# Reading a Toxin Surface: Nanobody Swaps against a BrnT Family Protein

An arginine in the middle of a greasy strand is the most distinctive feature of this site. Its neighbors offer oily surface, while it offers a positive charge and a long, flexible side chain, so a binder here has to satisfy both. The target is a BrnT family toxin from Verrucomicrobiota; such toxins are typically ribonucleases held in check by a partner antitoxin. The binder is a nanobody, a single antibody domain that makes most of its contacts through three loops, CDR1, CDR2 and CDR3.

Target sequence: MEFDWINSPAGLGDLTPREVEETFEDPFSIRLLPELDDSSDARYFILGRAVSGKLLFTVFWTDGKRYRIIQSRVMTEAEAGFYERKNAELNN

Starting nanobody sequence: QVQLVETGGGLVQPGGSLRLSCTASGFTFSIFFMTWYRQAPGKQRELVAVITSDGNITNYTDSVRGRFTISRDNTKNMVYLQMNSLKPEDTAVYYCNVFGYESWGQGTQVTVSS

Predicted structure:
């Protein structure tokens, strides 16, 4: 997994690139297609937990080998609830 | 356009085996966690198995652990569910999906009957 940070960190706010990369290593991460778009939009979403425990929502592009982070932020309450609910399904 | 097509269901005796297949298209398959769900008549759809994008981590609901195996082939955009030691309570329509998504295909019927 290789990250392209050429345009970093404008979309990260106070987050570090390492924190964002950590969420891709989260074995409980949820990687999402755009909900309303079945066309060729190259943007994907990930909900993941950093090592610090931060829950991040990240928008990225990928070709399967290289990843370009477009933006990242802390999850909203709704997103965190979804993340926790889906991971509870894994443990039932 | 995202498409997921399930195949391999059928009628089998208790103790028998089946292998389900799922063909995926319309997205970058290799970066997504994949799942199998099932829905028995009159019941809610339940998660059966999940596999990480690289295939290295799997998990299962307790009722199938040790009997079912999820696997994937990222070169063919395929997900599999090997079902061994089948029981009548495994009778259901089986669906594959991207983990976290609520859009469902037609599924494939598995019937375990003596």
């Amino acid at each position: 997994m290789e990250f392209d940070w050429i345009n970093s960190p404008a979309g990260l706010g106070d987050l570090t690139p390492r924190e964002v990369e950590e969420t891709f290593e989260d074995p409980f991460s949820i990687r999402l297609l755009p909900e309303l778009d079945d066309s060729s939009d190259a943007r994907y979403f990930i909900l993941g937990r950093a090592v610090s425990g931060k829950l991040l929502f990240t928008v990225f592009w990928t070709d399967g080998k290289r990843y370009r982070i477009i933006q990242s932020r802390v999850m909203t309450e709704a997103e965190a609830g979804f993340y926790e609910r889906k991971n509870a399904e894994l443990n039932n | 356009q995202v498409q997921l097509v399930e195949t391999g269901g059928g009628l089998v005796q208790p103790g028998g085996s089946l292998r389900l297949s799922c063909t995926a298209s319309g997205f970058t398959f290799s970066i997504f966690f994949m799942t199998w769900y099932r829905q028995a008549p009159g019941k809610q759809r339940e998660l059966v198995a999940v596999i990480t994008s690289d295939g290295n981590i799997t998990n299962y609901t307790d009722s199938v652990r040790g009997r079912f195996t999820i696997s994937r082939d990222n070169t063919k955009n395929m997900v599999y569910l090997q079902m061994n030691s089948l029981k009548p309570e495994d009778t259901a329509v089986y669906y594959c999906n991207v983990f976290g998504y609520e859009s469902w295909g037609q599924g494939t019927q598995v019937t375990v009957s003596s």

Both chains are numbered sequentially from their first residue, so nanobody positions may differ from standard antibody numbering.

The arginine is target Arg31, flanked by Ile30, Leu32 and Leu33. Beside this strand lie the loop from Asp26 to Ser29, the strand residues Tyr44, Phe60, Thr62 and Tyr67, the loop from Asp63 to Lys65, and a helical face with Phe82, Lys86, Asn87, Glu89 and Leu90.

Structures and binding changes alike are computed here; none has been measured. Each trial is compared with the reference, the best design so far, and a swap joins the reference only if it is predicted to improve it.

## Trial 1: I31F

The swap replaces Ile31, in CDR1 of the binder, with phenylalanine. It scores below the reference in predicted binding, so Ile31 stays. The model finds no reliable placement on the target for either version, so there are no contacts to compare. Both side chains are greasy, so a loss of oily character is not the likely cause; the larger, flat ring may simply fit less well.

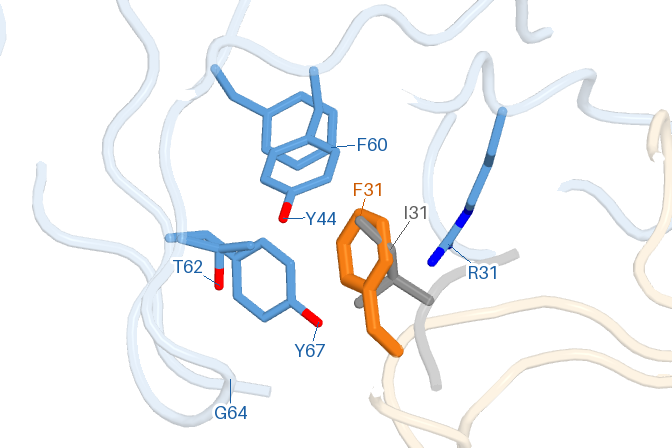
Close-up of I31F, with the old side chain in gray, the new one in orange and target residues, including Arg31, Tyr44, Phe60 and Thr62, in blue. Here and below, any dashes link polar atoms that lie close in one sampled model; some don't hold up in repeat predictions, and the text doesn't count them.

## Trial 2: I31L

The same CDR1 position now receives leucine. Predicted affinity decreases again, and the reference is unchanged. Leucine has the same number of carbons as isoleucine but branches further from the backbone, so shape, rather than size or greasiness, may be what matters. That remains a guess, because once more neither version is placed with confidence.

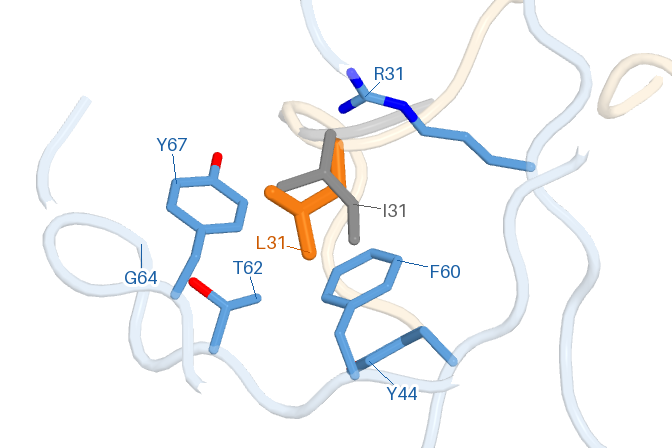
Close-up of I31L, with target residues Arg31, Tyr44, Phe60, Thr62, Gly64 and Tyr67.

## Trial 3: T52N

Thr52, in CDR2 of the binder, becomes asparagine. This swap is predicted to be beneficial, and Asn52 enters the reference. The model now also settles on a placement for the complex, which it could not do before. Yet Asn52 itself holds no lasting contact with the target, so the contacts do not explain the gain. Asparagine is the more polar residue, but nothing here shows that polarity being used against the toxin.

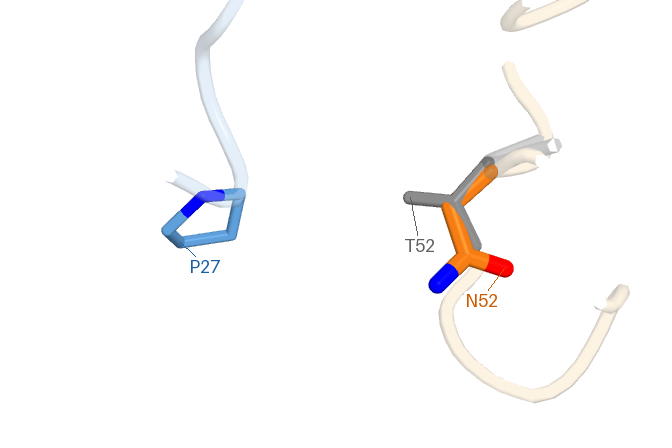
Close-up of T52N, with target residue Pro27.

## Trial 4: T28L

In CDR1, Thr28 of the binder gives way to leucine. Predicted affinity increases by a large margin, and Leu28 joins the reference. Both the old and new side chains only graze target Tyr44, Thr62, Asp63 and Gly64. Leucine is greasier, which may suit the ring of Tyr44, though the local contacts hardly change. Elsewhere, binder Tyr37 comes to rest against target Glu89, while binder Ile31 gives up its contact with target Tyr67. The size of the gain is therefore only partly accounted for.

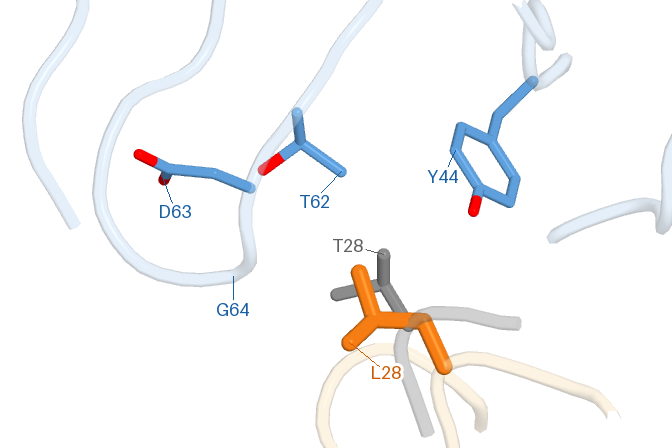
Close-up of T28L, with target residues Tyr44, Thr62, Asp63 and Gly64.

## Trial 5: S30R and F99Y

Two swaps arrive together: S30R in CDR1 and F99Y in CDR3. The pair scores above the reference in predicted binding, and both are carried forward. Ser30 has no lasting contact, whereas Arg30 lies against target Gly64. Phe99 already rests on target Ile30 and Lys86; Tyr99 keeps both, adds Phe28 and Ser29, and hydrogen-bonds to the backbone of Lys86 and to Asn87. Tyrosine plausibly helps by keeping the aromatic ring while adding a polar hydroxyl. Still, the swaps are tested only as a pair, so neither can claim the improvement.

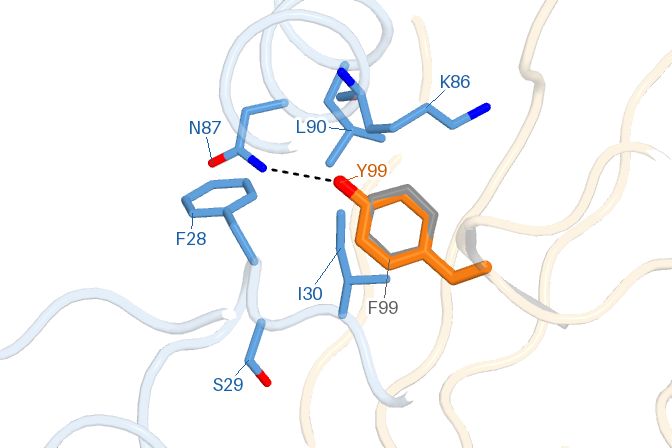
Close-up of F99Y, with target residues Phe28, Ser29, Ile30, Lys86, Asn87 and Leu90.

## Trial 6: D54K and Y101R

This trial joins D54K in CDR2 with Y101R in CDR3. Together they are predicted to be neutral, and the reference keeps Asp54 and Tyr101. Position 54 has no lasting contact with the target before or after, so its reversal of charge has little nearby to act on. Position 101 is more surprising. Tyr101 leans on target Leu32 and Leu33 and hydrogen-bonds to the backbone of Leu33; Arg101 keeps none of this. The contacts suggest a loss that the prediction does not show.

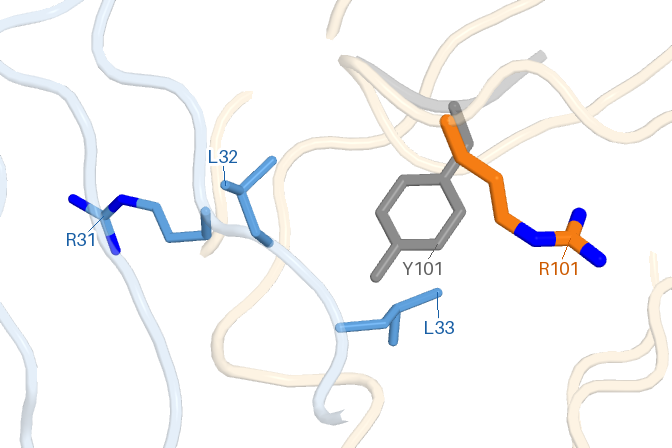
Close-up of Y101R, with target residues Arg31, Leu32 and Leu33.

## Trial 7: G100K

Gly100, in CDR3 of the binder, is replaced by lysine. The swap is predicted to be strongly deleterious, and glycine stays. In the reference, Gly100 lightly touches target Ile30, Phe82 and Lys86. With Lys100, the model no longer finds a dependable placement. Glycine has no side chain, so the likeliest problem is the bulk that lysine brings to a close approach.

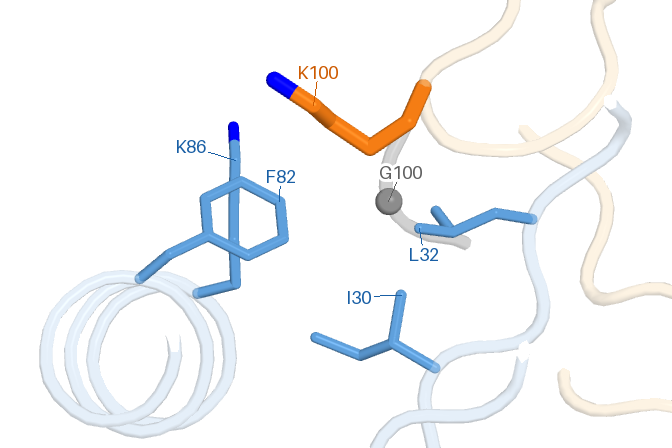
Close-up of G100K, with target residues Ile30, Leu32, Phe82 and Lys86.

## Trial 8: S53N

Ser53, in CDR2 of the binder, becomes asparagine. Predicted affinity is essentially unchanged, so the reference remains as it is. Serine makes only a glancing contact with target Arg31, and asparagine does the same. Both are small to medium polar side chains, and at the margin of the interface the exchange seems to matter little.

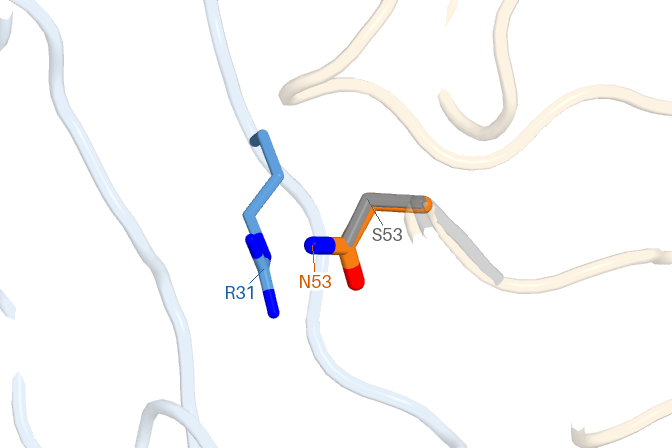
Close-up of S53N, with target residue Arg31.

## Trial 9: R30P and F33L

Two CDR1 residues of the binder change at once: R30P and F33L. The double swap scores far below the reference in predicted binding, and neither change is kept. Arg30 loses its place against target Gly64, since Pro30 makes no lasting contact. Phe33 rests on target Pro27 and Arg31, while Leu33 shifts to target Phe28. Proline also restricts the backbone, which could disturb the loop, but the trial cannot say how much of the drop belongs to each swap.

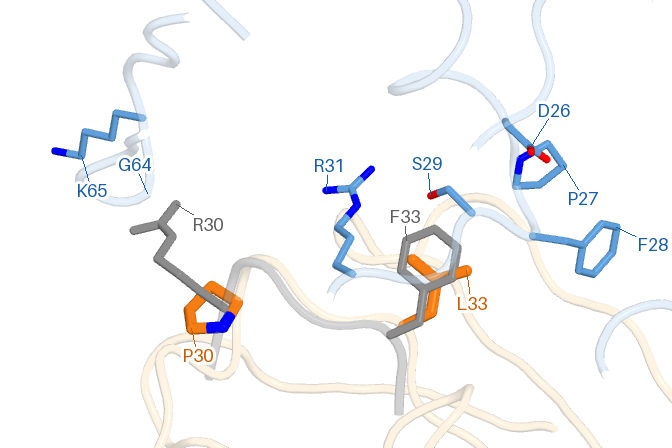
Close-up of R30P and F33L, with target residues including Pro27, Phe28, Arg31 and Gly64.

## Trial 10: Y101M

Tyr101, in CDR3 of the binder, is exchanged for methionine. The swap is predicted to be neutral, and tyrosine remains in the reference. Tyr101 contacts target Leu32 and Leu33 and hydrogen-bonds to the backbone of Leu33, whereas Met101 holds no lasting contact. Methionine is greasy but lacks the ring and hydroxyl. Perhaps those contacts contribute little to the predicted binding, because losing them costs nothing visible.

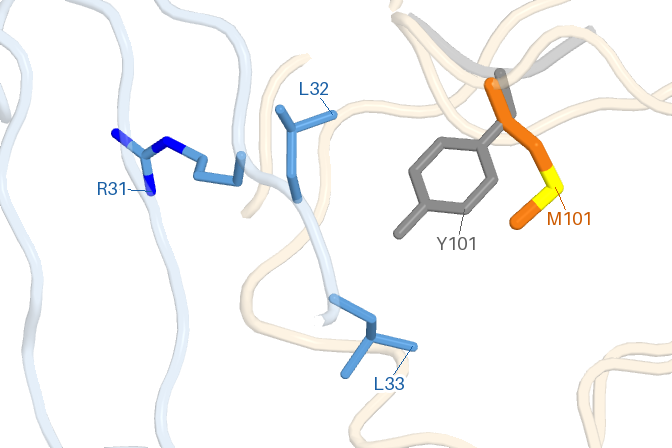
Close-up of Y101M, with target residues Arg31, Leu32 and Leu33.

## Trial 11: S53N and D54K

Neighboring CDR2 positions change together, S53N beside D54K. The pair leaves predicted affinity about where it was, and neither swap is adopted. Asn53 grazes target Arg31 just as Ser53 does, and position 54 has no lasting contact with either aspartate or lysine. This tip of CDR2 appears to sit at the edge of the interface, where even a change of charge has little predicted effect.

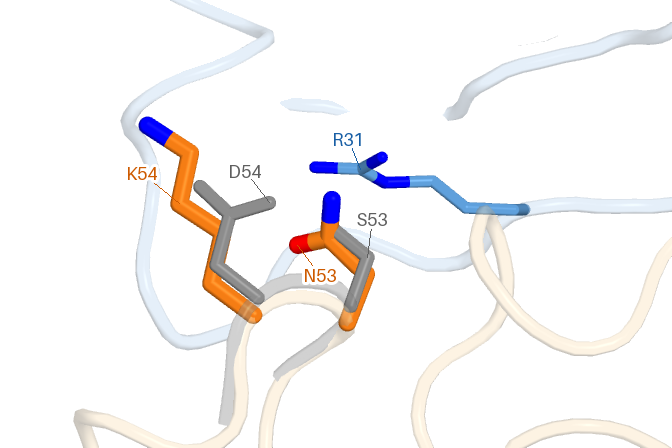
Close-up of S53N and D54K, with target residue Arg31.

## Trial 12: G100F

Gly100 in CDR3 is now replaced by phenylalanine. Predicted affinity decreases sharply, so the reference retains glycine. The light touches on target Ile30, Phe82 and Lys86 can no longer be traced, because the model gives no trustworthy placement for the variant. Phenylalanine is uncharged, unlike the lysine of Trial 7, so charge alone cannot explain both results. Bulk can.

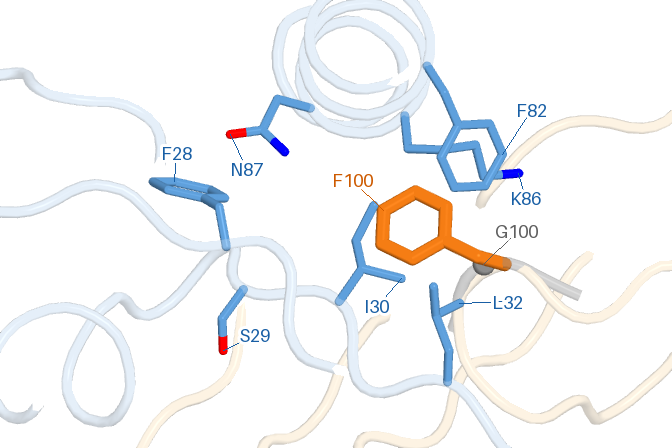
Close-up of G100F, with the variant laid onto the earlier design's pose, near target residues Ile30, Phe82, Lys86 and Asn87.

## Trial 13: Y101R

Here Y101R, in CDR3 of the binder, is tested by itself. It is predicted to be neutral, and Tyr101 stays. Arg101 merely brushes target Leu32, in place of tyrosine's fuller contact with Leu32 and Leu33 and its hydrogen bond to the Leu33 backbone. Trial 6 pairs this swap with D54K; alone, it gives the same outcome. Position 101 seems tolerant, although the contacts do not reveal why.

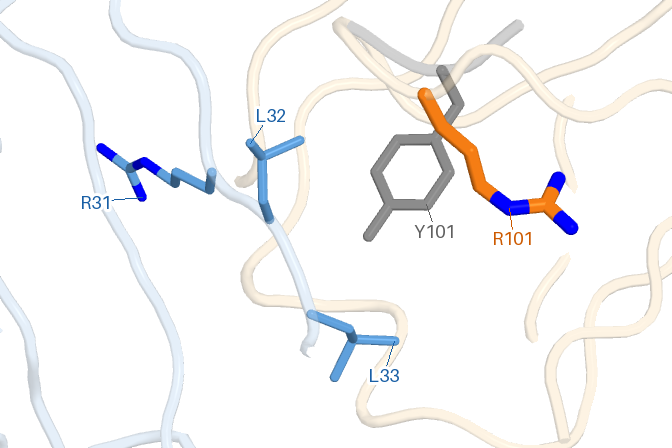
Close-up of Y101R on its own, with target residues Arg31, Leu32 and Leu33.

## Trial 14: F32K

Phe32, in CDR1 of the binder, becomes lysine. The swap scores far below the reference in predicted binding and is not kept. Phe32 nestles among target Arg31, Leu32, Leu33 and Tyr44. With Lys32 the model loses its reliable placement altogether. The simplest inference is that a greasy ring suits these neighbors, and a charged chain is a poor substitute.

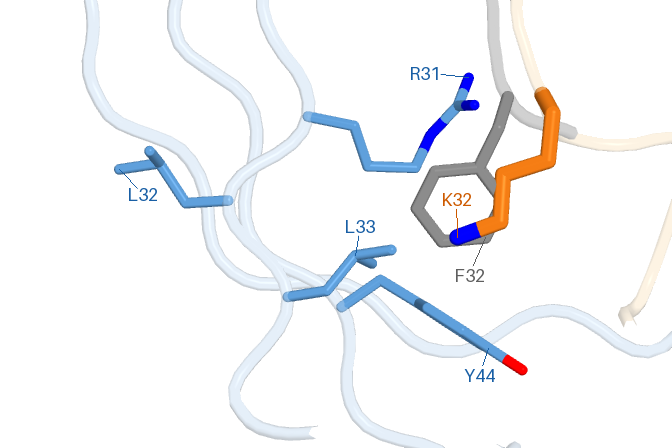
Close-up of F32K, with target residues Arg31, Leu32, Leu33 and Tyr44.

## Trial 15: F33N and I57F

F33N in CDR1 is combined with I57F in CDR2. The combination is predicted to be neutral, and the reference does not change. Phe33 gives up its contacts with target Pro27 and Arg31; Asn33 instead hydrogen-bonds to the backbones of Pro27 and Ser29 and to Ser29 itself. Phe57 keeps Ile57's contact with target Pro27 and adds Phe28. Meanwhile, binder Leu28 loses its contact with target Tyr44. Gains and losses may offset one another, but the pair cannot show what either swap does alone.

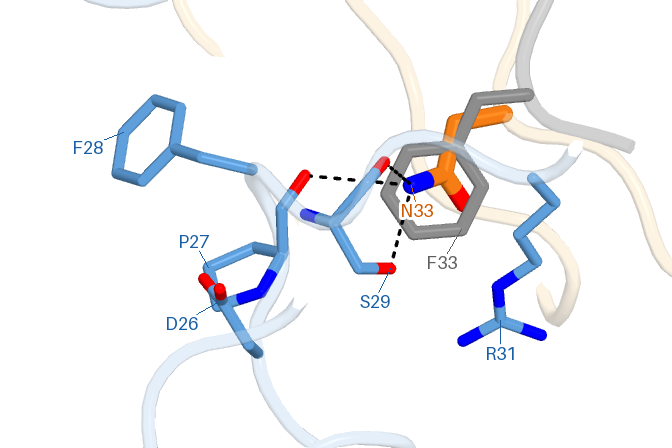
Close-up of F33N, with target residues Asp26, Pro27, Phe28, Ser29 and Arg31.

## Trial 16: F32L

Leucine takes the place of binder Phe32 in CDR1. This is predicted to be strongly deleterious, so the phenylalanine stays. Leu32 still rests against target Arg31 and Leu33 but loses target Leu32 and Tyr44. Leucine remains greasy, so oily character alone does not seem to be enough; the aromatic ring probably matters.

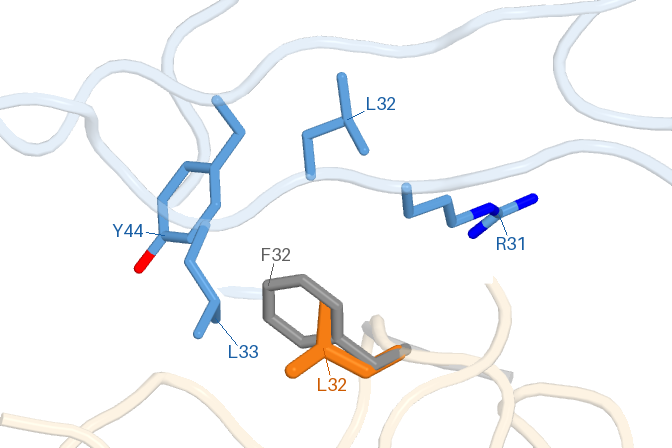
Close-up of F32L, with target residues Arg31, Leu32, Leu33 and Tyr44.

## Trial 17: F32V

Valine now replaces the same CDR1 phenylalanine. Predicted affinity decreases, plainly but less than with leucine, and Phe32 remains. Val32 touches only target Leu33. The loss of the ring again fits the direction of the result. The ranking is harder to explain, since valine keeps fewer contacts than leucine yet is predicted to lose less.

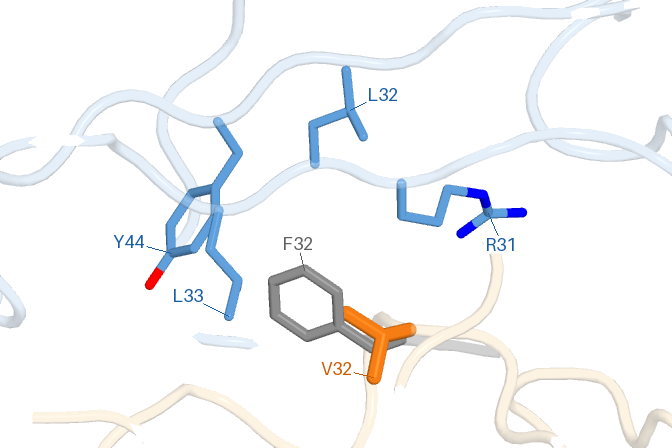
Close-up of F32V, with target residues Arg31, Leu32, Leu33 and Tyr44.

## Trial 18: R30Q and G100R

R30Q in CDR1 is paired with G100R in CDR3. The pair scores far below the reference in predicted binding, and neither swap is carried forward. The contact between Arg30 and target Gly64 and the light touches of Gly100 can no longer be followed, because the model finds no dependable placement. A large side chain at position 100 is a plausible cause, in line with Trials 7 and 12, but the share due to Gln30 is unknown.

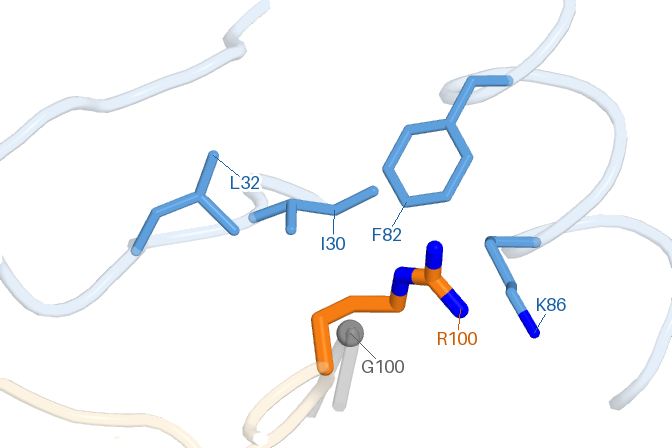
Close-up of G100R, with target residues Ile30, Leu32, Phe82 and Lys86.

## The best design

The best design is the reference set in Trial 5. It carries T28L, S30R, T52N and F99Y, and its predicted binding is far above that of the starting nanobody.

Final nanobody sequence: QVQLVETGGGLVQPGGSLRLSCTASGFLFRIFFMTWYRQAPGKQRELVAVINSDGNITNYTDSVRGRFTISRDNTKNMVYLQMNSLKPEDTAVYYCNVYGYESWGQGTQVTVSS

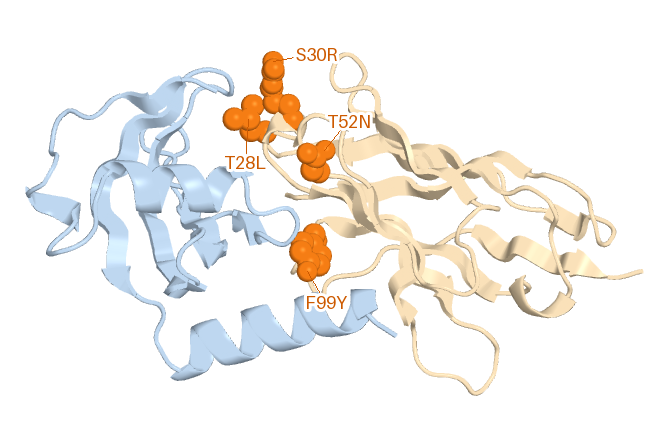
The whole final complex, with the target in pale blue, the binder in pale orange and the side chains that differ from the start as orange spheres.

## What this target wants from a binder

The predictions favor a greasy, aromatic CDR1 against the strand around Arg31. Binder Phe32 is the clearest case: lysine, leucine and valine all lower predicted affinity, so keep the ring. Ile31 rests on target Tyr44, Phe60 and Thr62, and its backbone hydrogen-bonds to Arg31. Phenylalanine and leucine both do worse there, though only in the starting design. Leucine at position 28 is strongly favored over threonine.

In CDR3, the predictions favor keeping glycine at position 100, where every larger side chain tried accompanies a steep loss. Tyr99 suits the helix through Lys86 and Asn87, but its benefit is tested only alongside S30R. Arg30 is likewise unproven alone, and both pairs that remove it also change another position. Tyr101 makes good contacts, yet arginine and methionine are predicted to do equally well.

Glu102 forms a salt bridge with target Lys86, while framework residues Tyr37 and Leu47 reach Glu89, with Leu47 also meeting Leu90. These are sensible features to preserve, although no trial tests them. Asn52 is favored without a visible reason. Positions 53 and 54 look free to vary, at least for the swaps tried. The main things to avoid are bulk at position 100 and the loss of the aromatic ring at position 32.